Nanobody designs against an Ermolyevavirinae phosphohydrolase

The target is a phosphohydrolase from Ermolyevavirinae, or possibly one domain of it. The site is a mostly helical surface where hydrophobic side chains lie among charged ones.

Target sequence: MKIEKLEHLLTTAEQWAKDLHHGQTYAFGDDYFEAHIKEVEKTVIELTRSDSYTRTDRYLARIVALLHDAVEDTDCTIAEIQRTFGTRIAQCVMNLTKVDKESWESQWSRATRDPISLVGKKADIMVNLRVSLANNRVNLIEKYTTGLRYLSL

Starting nanobody (VHH): DVQLVESGGGLVQAGGSLGLSCAASGTTSNVLITGWYRQAPGKQREMVATSTVGFSPYYADSAKGRFTISRDNAKNTVYLQMNSLKPEDTAVYYCNYILPGGGNKVKNYWGQGTQVTVSS

The two are predicted to dock like this:
Amino acid sequence: MKIEKLEHLLTTAEQWAKDLHHGQTYAFGDDYFEAHIKEVEKTVIELTRSDSYTRTDRYLARIVALLHDAVEDTDCTIAEIQRTFGTRIAQCVMNLTKVDKESWESQWSRATRDPISLVGKKADIMVNLRVSLANNRVNLIEKYTTGLRYLSL
Amino acid sequence: DVQLVESGGGLVQAGGSLGLSCAASGTTSNVLITGWYRQAPGKQREMVATSTVGFSPYYADSAKGRFTISRDNAKNTVYLQMNSLKPEDTAVYYCNYILPGGGNKVKNYWGQGTQVTVSS
């Protein structure tokens, strides 16, 4: 895929995420797009700095990070994502979309199906963990710490 | 039981540097996460820097390029080197340790805090 197309998809994903999450709030009442979605994107940028990630992988990780809660938290569908962003991005978002009453272990396992959804999930967990620590939310700290241990092994 | 004691705080002029340390009493051989948090008067506690096993250190935007978290496992001590300090960095700084507590449980430890005051 050409870099120009990846840059276009990244810009599109950012605009979609901003629009889809409009009016949603995160911890401390903060804007969901700015406080969570953008923080997950920033975290995948840091996690993908190593030589083991190609330039394409870095774009895909950012796009998936921006879209990771689109299906879970909005009316956006996997089919809409697939039509605009292609099959691999849609698959990664699906890997990151929690199924109702699903165990944490099952969701973490699905994230491992693609290196891009894996790094996206690590970033999502790290962002949530930092906020959970700041807010002293013991059950969430335990959840996210267990997730990082699972995904690091 | 683990107790955490911060030290190294104090009064410093803007542009100056301070090194904070957090010594743990007790065993921390299995520590999963260490971190530094701060709380200014009338504000919520915020993350400054964290170190998670298997990951590079992560920094709040306000700390990037100025602060460095590090750890000495032999001394059971975590450090925060703070450079180019600004009055906005004035806060009580807390260290945090997360250890396994069996199963999916964790043991979450906080220090008592150390005051950092940056004068203009």

Residues are numbered sequentially along each chain, not by an antibody scheme. At the start, the binder's CDR1 meets target R149, CDR2 covers the area around target L47, M126 and R130, and CDR3 reaches target L133, N136, E142 and T145. Framework residues add further contacts. Every structure and every change in binding described here is predicted by computation, not measured. Each design is made from, and compared with, the best one so far, called the baseline.

Design 1. With V53R in CDR2, computed binding goes up. Neither valine nor arginine keeps a stable contact with the target, so local contacts do not explain the gain. The pose shifts, however: binder M47 moves from target R130 to A134, while binder T50 and T52 settle against target L133 and M126, respectively. Contacts with target F28 and between binder Y58 and target T43 disappear. The benefit may come from this reseating. V53R enters the baseline.

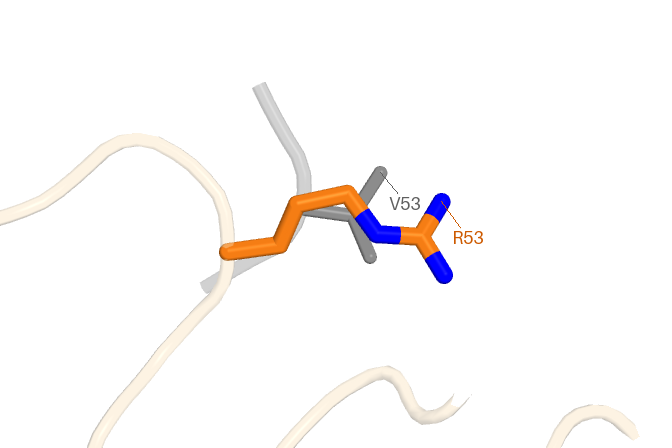
V53R, with the old side chain gray and the new one orange; target residues, blue in close-ups, are too distant to appear here. Only one of the repeated predictions is pictured each time, with dashes for its possible hydrogen bonds; the text goes by what most predictions agree on, which may be fewer bonds.

Design 2. L32G in CDR1 and K105E in CDR3 send computed binding sharply down, leaving no reliable pose. Binder L32 rests on target T145 and R149, while binder K105 only grazes target E142 and R149. Glycine removes a packing side chain, and glutamate may repel E142; either could be responsible.

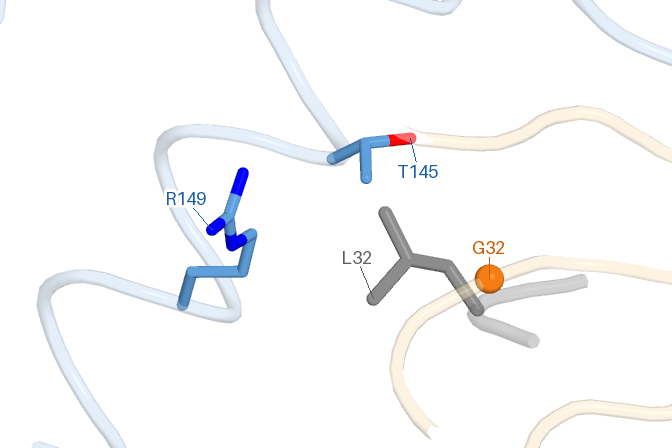
L32G laid onto the earlier pose, with target T145 and R149.

Design 3. After the CDR2 edits T52L and S56A, computed binding goes far down. In the baseline, binder T52 lies against target M126 and binder S56 hydrogen-bonds to target E46. Alanine cannot make that side-chain bond, and leucine may crowd its neighbours, but the variant cannot be placed with confidence.

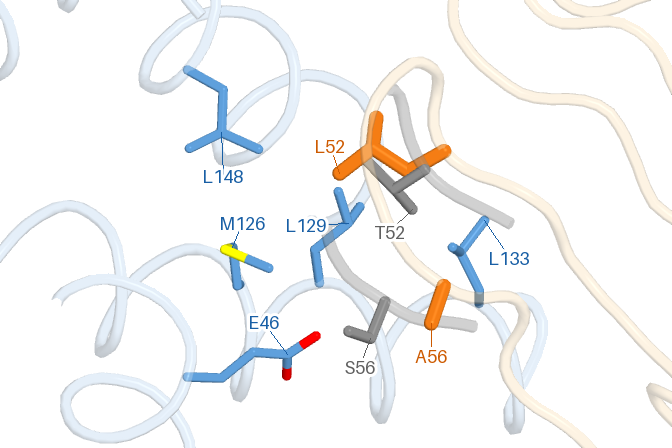
T52L and S56A among target E46, M126, L129, L133 and L148.

Design 4. Pairing L32E with the CDR3 edit V106Y drives computed binding steeply down, and no dependable pose emerges. Both original side chains touch target T145, with L32 also on target R149 and V106 on target E142. Lost hydrophobic packing or tyrosine's bulk may outweigh any attraction between glutamate and R149.

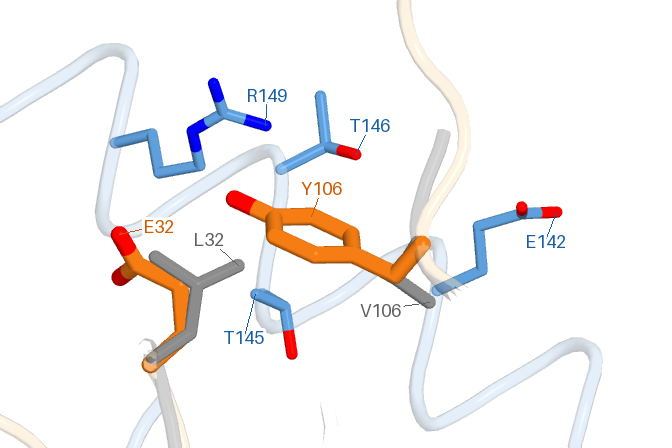
V106Y and L32E laid onto the earlier pose, with target E142, T145, T146 and R149.

Design 5. Y58R alone, in CDR2, takes computed binding far down and leaves the pose uncertain. The tyrosine lies against target R130, so arginine plausibly brings two positive charges too close together.

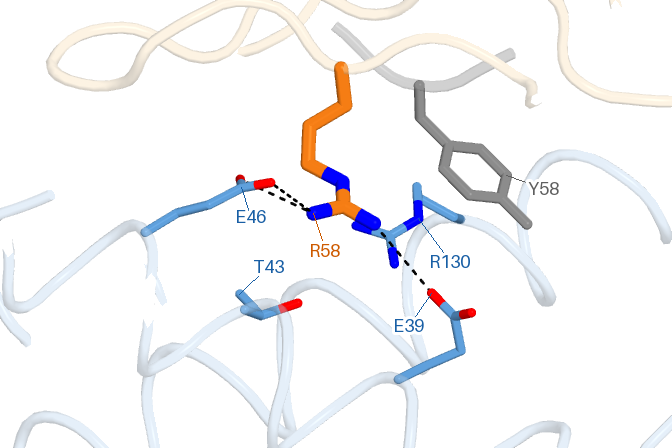
Y58R with target E39, T43, E46 and R130.

Design 6. With T52I, computed binding goes sharply down, and no clear pose remains. Isoleucine keeps threonine's branching but is larger and lacks its hydroxyl. Together with design 3, this suggests limited room beside target M126.

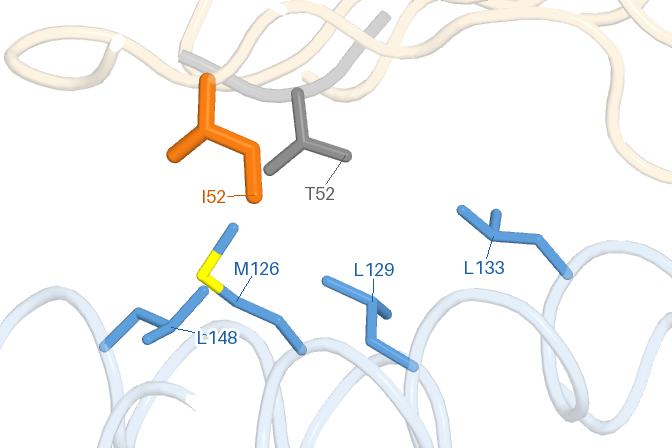
T52I beside target M126, L129, L133 and L148.

Design 7. I33V in CDR1 and G54L in CDR2 bring computed binding down by a wide margin, without a settled pose. Binder I33 sits on target L129 and L133, and binder G54 just brushes target L47. Valine may fill the hydrophobic patch less well, or leucine may strain a loop that relies on glycine.

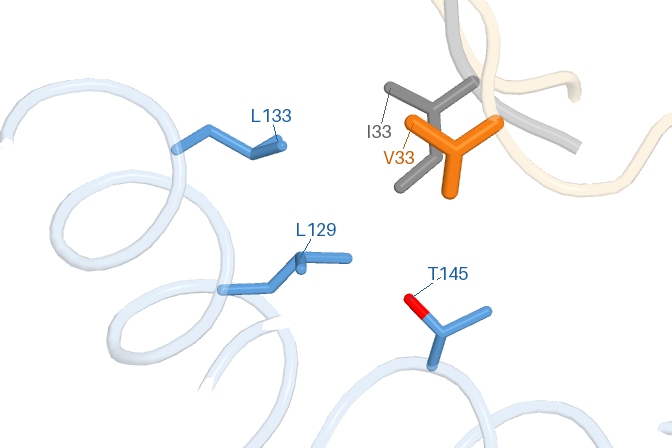
I33V with target L129, L133 and T145.

Design 8. The CDR3 edit I98R sends computed binding far down. Isoleucine makes only light contact with target L133 and I141, but both are hydrophobic, and a long, charged side chain probably suits them poorly. No trustworthy pose is available to confirm this.

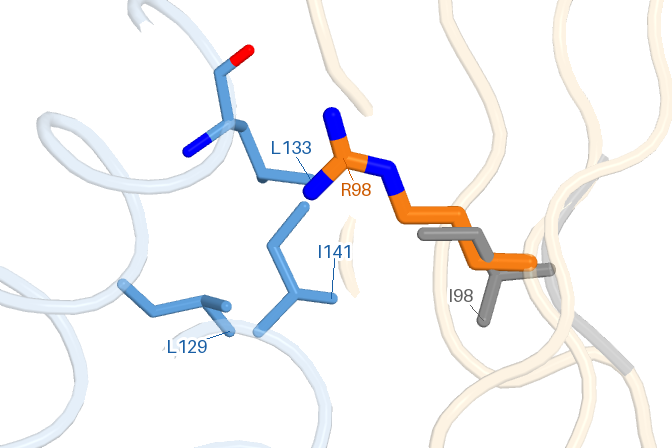
I98R laid onto the earlier pose, with target L129, L133 and I141.

Design 9. With F55N in CDR2, computed binding goes down. Phenylalanine spans target T43, L47, M126 and L148, whereas asparagine retains only L47. The pose shifts, restoring some starting framework contacts but separating binder I33 from target L129 and binder T50 from target L133. A small polar side chain seems unable to cover this largely hydrophobic patch.

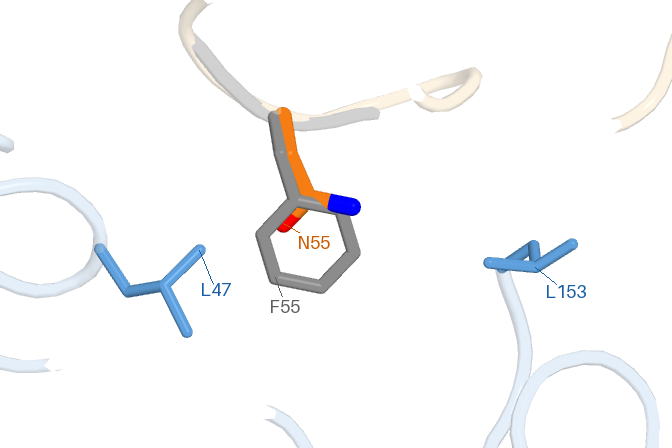
F55N with target L47 and L153, the old binder laid onto the new pose.

Design 10. When T52V and F55Y are combined, computed binding goes up. Valine keeps threonine's contact with target M126 and adds target L129, consistent with a nonpolar side chain of nearly the same size fitting there. Tyrosine holds target L47, M126 and L148 but gives up T43. Neither edit can be credited alone, and both join V53R in the baseline.

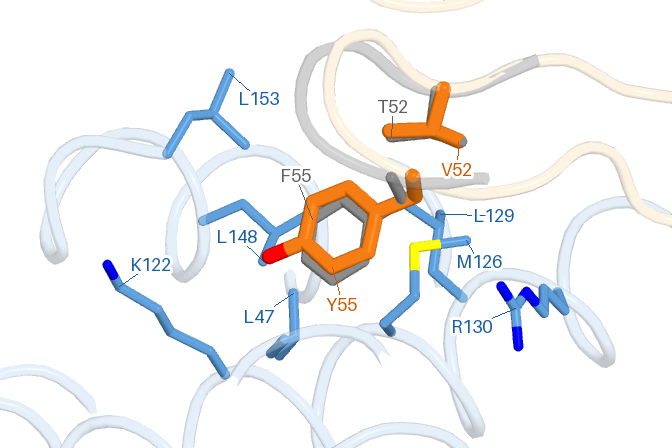
F55Y and T52V among target residues including L47, M126, L129 and L148.

Design 11. Y55S with Y58F takes computed binding steeply down, and the pose becomes unreliable. Serine removes the ring lying on target L47, M126 and L148, while phenylalanine removes a hydroxyl from the residue against target R130. Design 9 makes the lost ring a plausible cause, although Y58F may contribute.

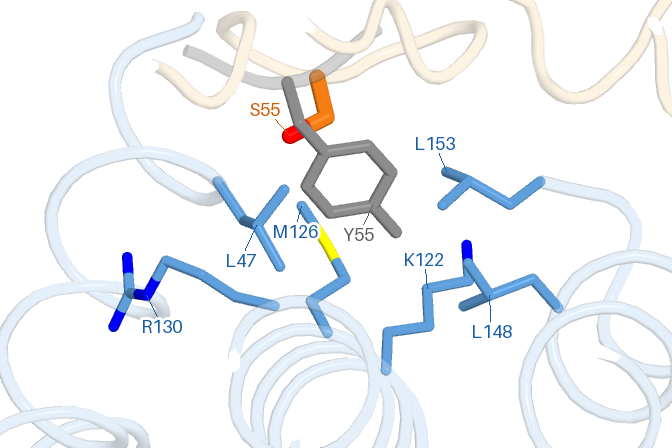
Y55S with target residues including L47, M126 and L148.

Design 12. K105S leaves computed binding essentially unchanged. Lysine rests against target E142 and serine only skims it, suggesting that this contact and the positive charge contribute little. The baseline keeps lysine.

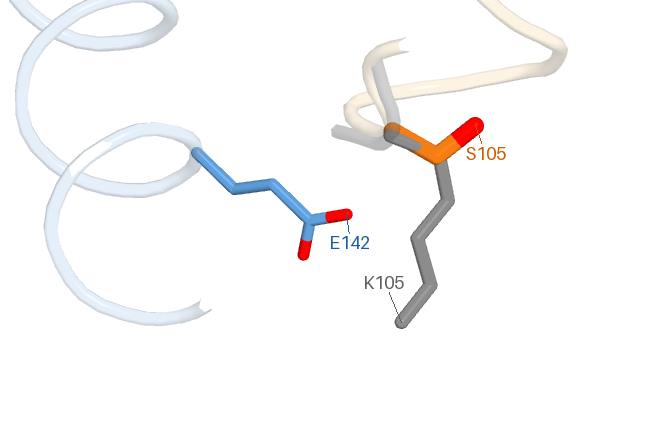
K105S beside target E142.

Design 13. Y58R, now on the baseline carrying V52 and Y55, again sends computed binding far down. Tyrosine's contact with target R130 gives way to an uncertain pose, and charge repulsion remains a reasonable explanation.

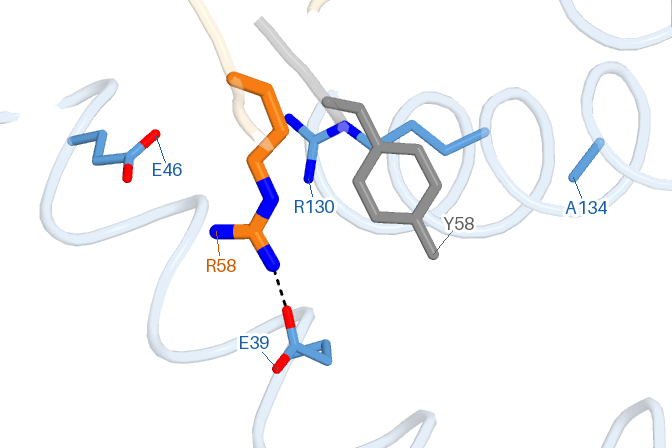
Y58R with target E39, E46, R130 and A134.

Design 14. With Y58L and V106T, computed binding goes sharply down, and no convincing pose is found. Leucine offers target R130 neither a ring nor a polar group, while threonine adds polarity where valine meets target E142 and T145. Either change could account for the loss.

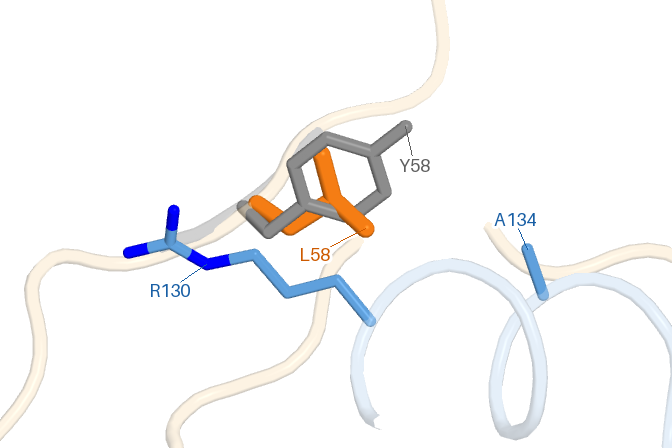
Y58L laid onto the earlier pose, with target R130 and A134.

Design 15. Y58N and the CDR3 edit N108Q together move computed binding up. Asparagine still lies against target R130, so that contact does not require a ring; a neutral amide may suit the arginine. Binder N108 has no persistent contact in the baseline, whereas glutamine lightly touches target N136, V138 and I141. Binder I33 also gains target T145. The contributions are not separated, and both edits are kept.

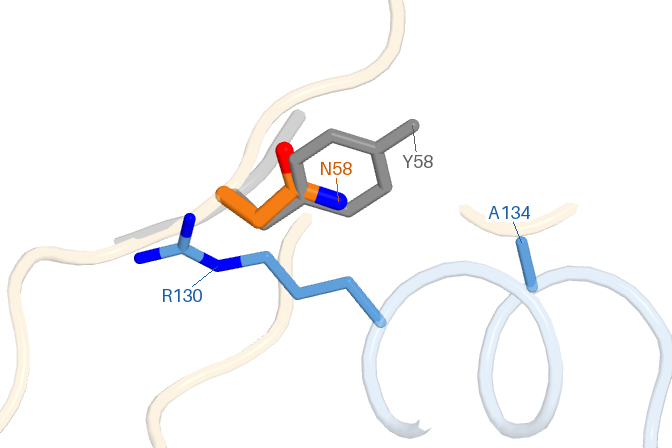
Y58N with target R130 and A134.

Design 15 is the best overall. It carries T52V, V53R, F55Y, Y58N and N108Q, its interface is confidently predicted, and its computed binding is far above that of the start.

Final sequence: DVQLVESGGGLVQAGGSLGLSCAASGTTSNVLITGWYRQAPGKQREMVATSVRGYSPNYADSAKGRFTISRDNAKNTVYLQMNSLKPEDTAVYYCNYILPGGGNKVKQYWGQGTQVTVSS

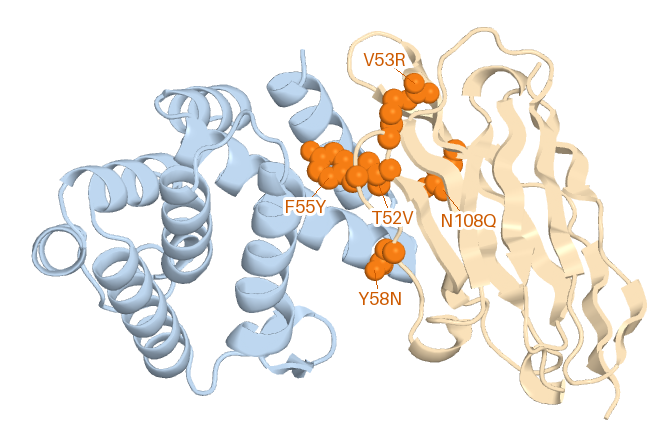
The whole final complex, with the target pale blue, the binder pale orange and side chains that differ from the start as orange spheres.

The predictions favor a binder that covers the target's hydrophobic helical surface with closely sized side chains. In CDR2, that means an aromatic ring at 55 against target L47, M126 and L148, and a compact residue such as valine at 52 against target M126 and L129. They also favor keeping binder I33 on target L129 and L133, L32 on target R149, V106 on target E142 and T145, and S56 hydrogen-bonded to target E46, although these positions are edited only in pairs. Binder position 58 appears to suit a neutral residue with a polar group, tyrosine or asparagine, beside target R130. Arginine at binder 53 seems to help indirectly, and 105 tolerates serine. On the binder, the predictions disfavor arginine at 58 or 98, isoleucine and probably leucine at 52, and small polar residues at 55.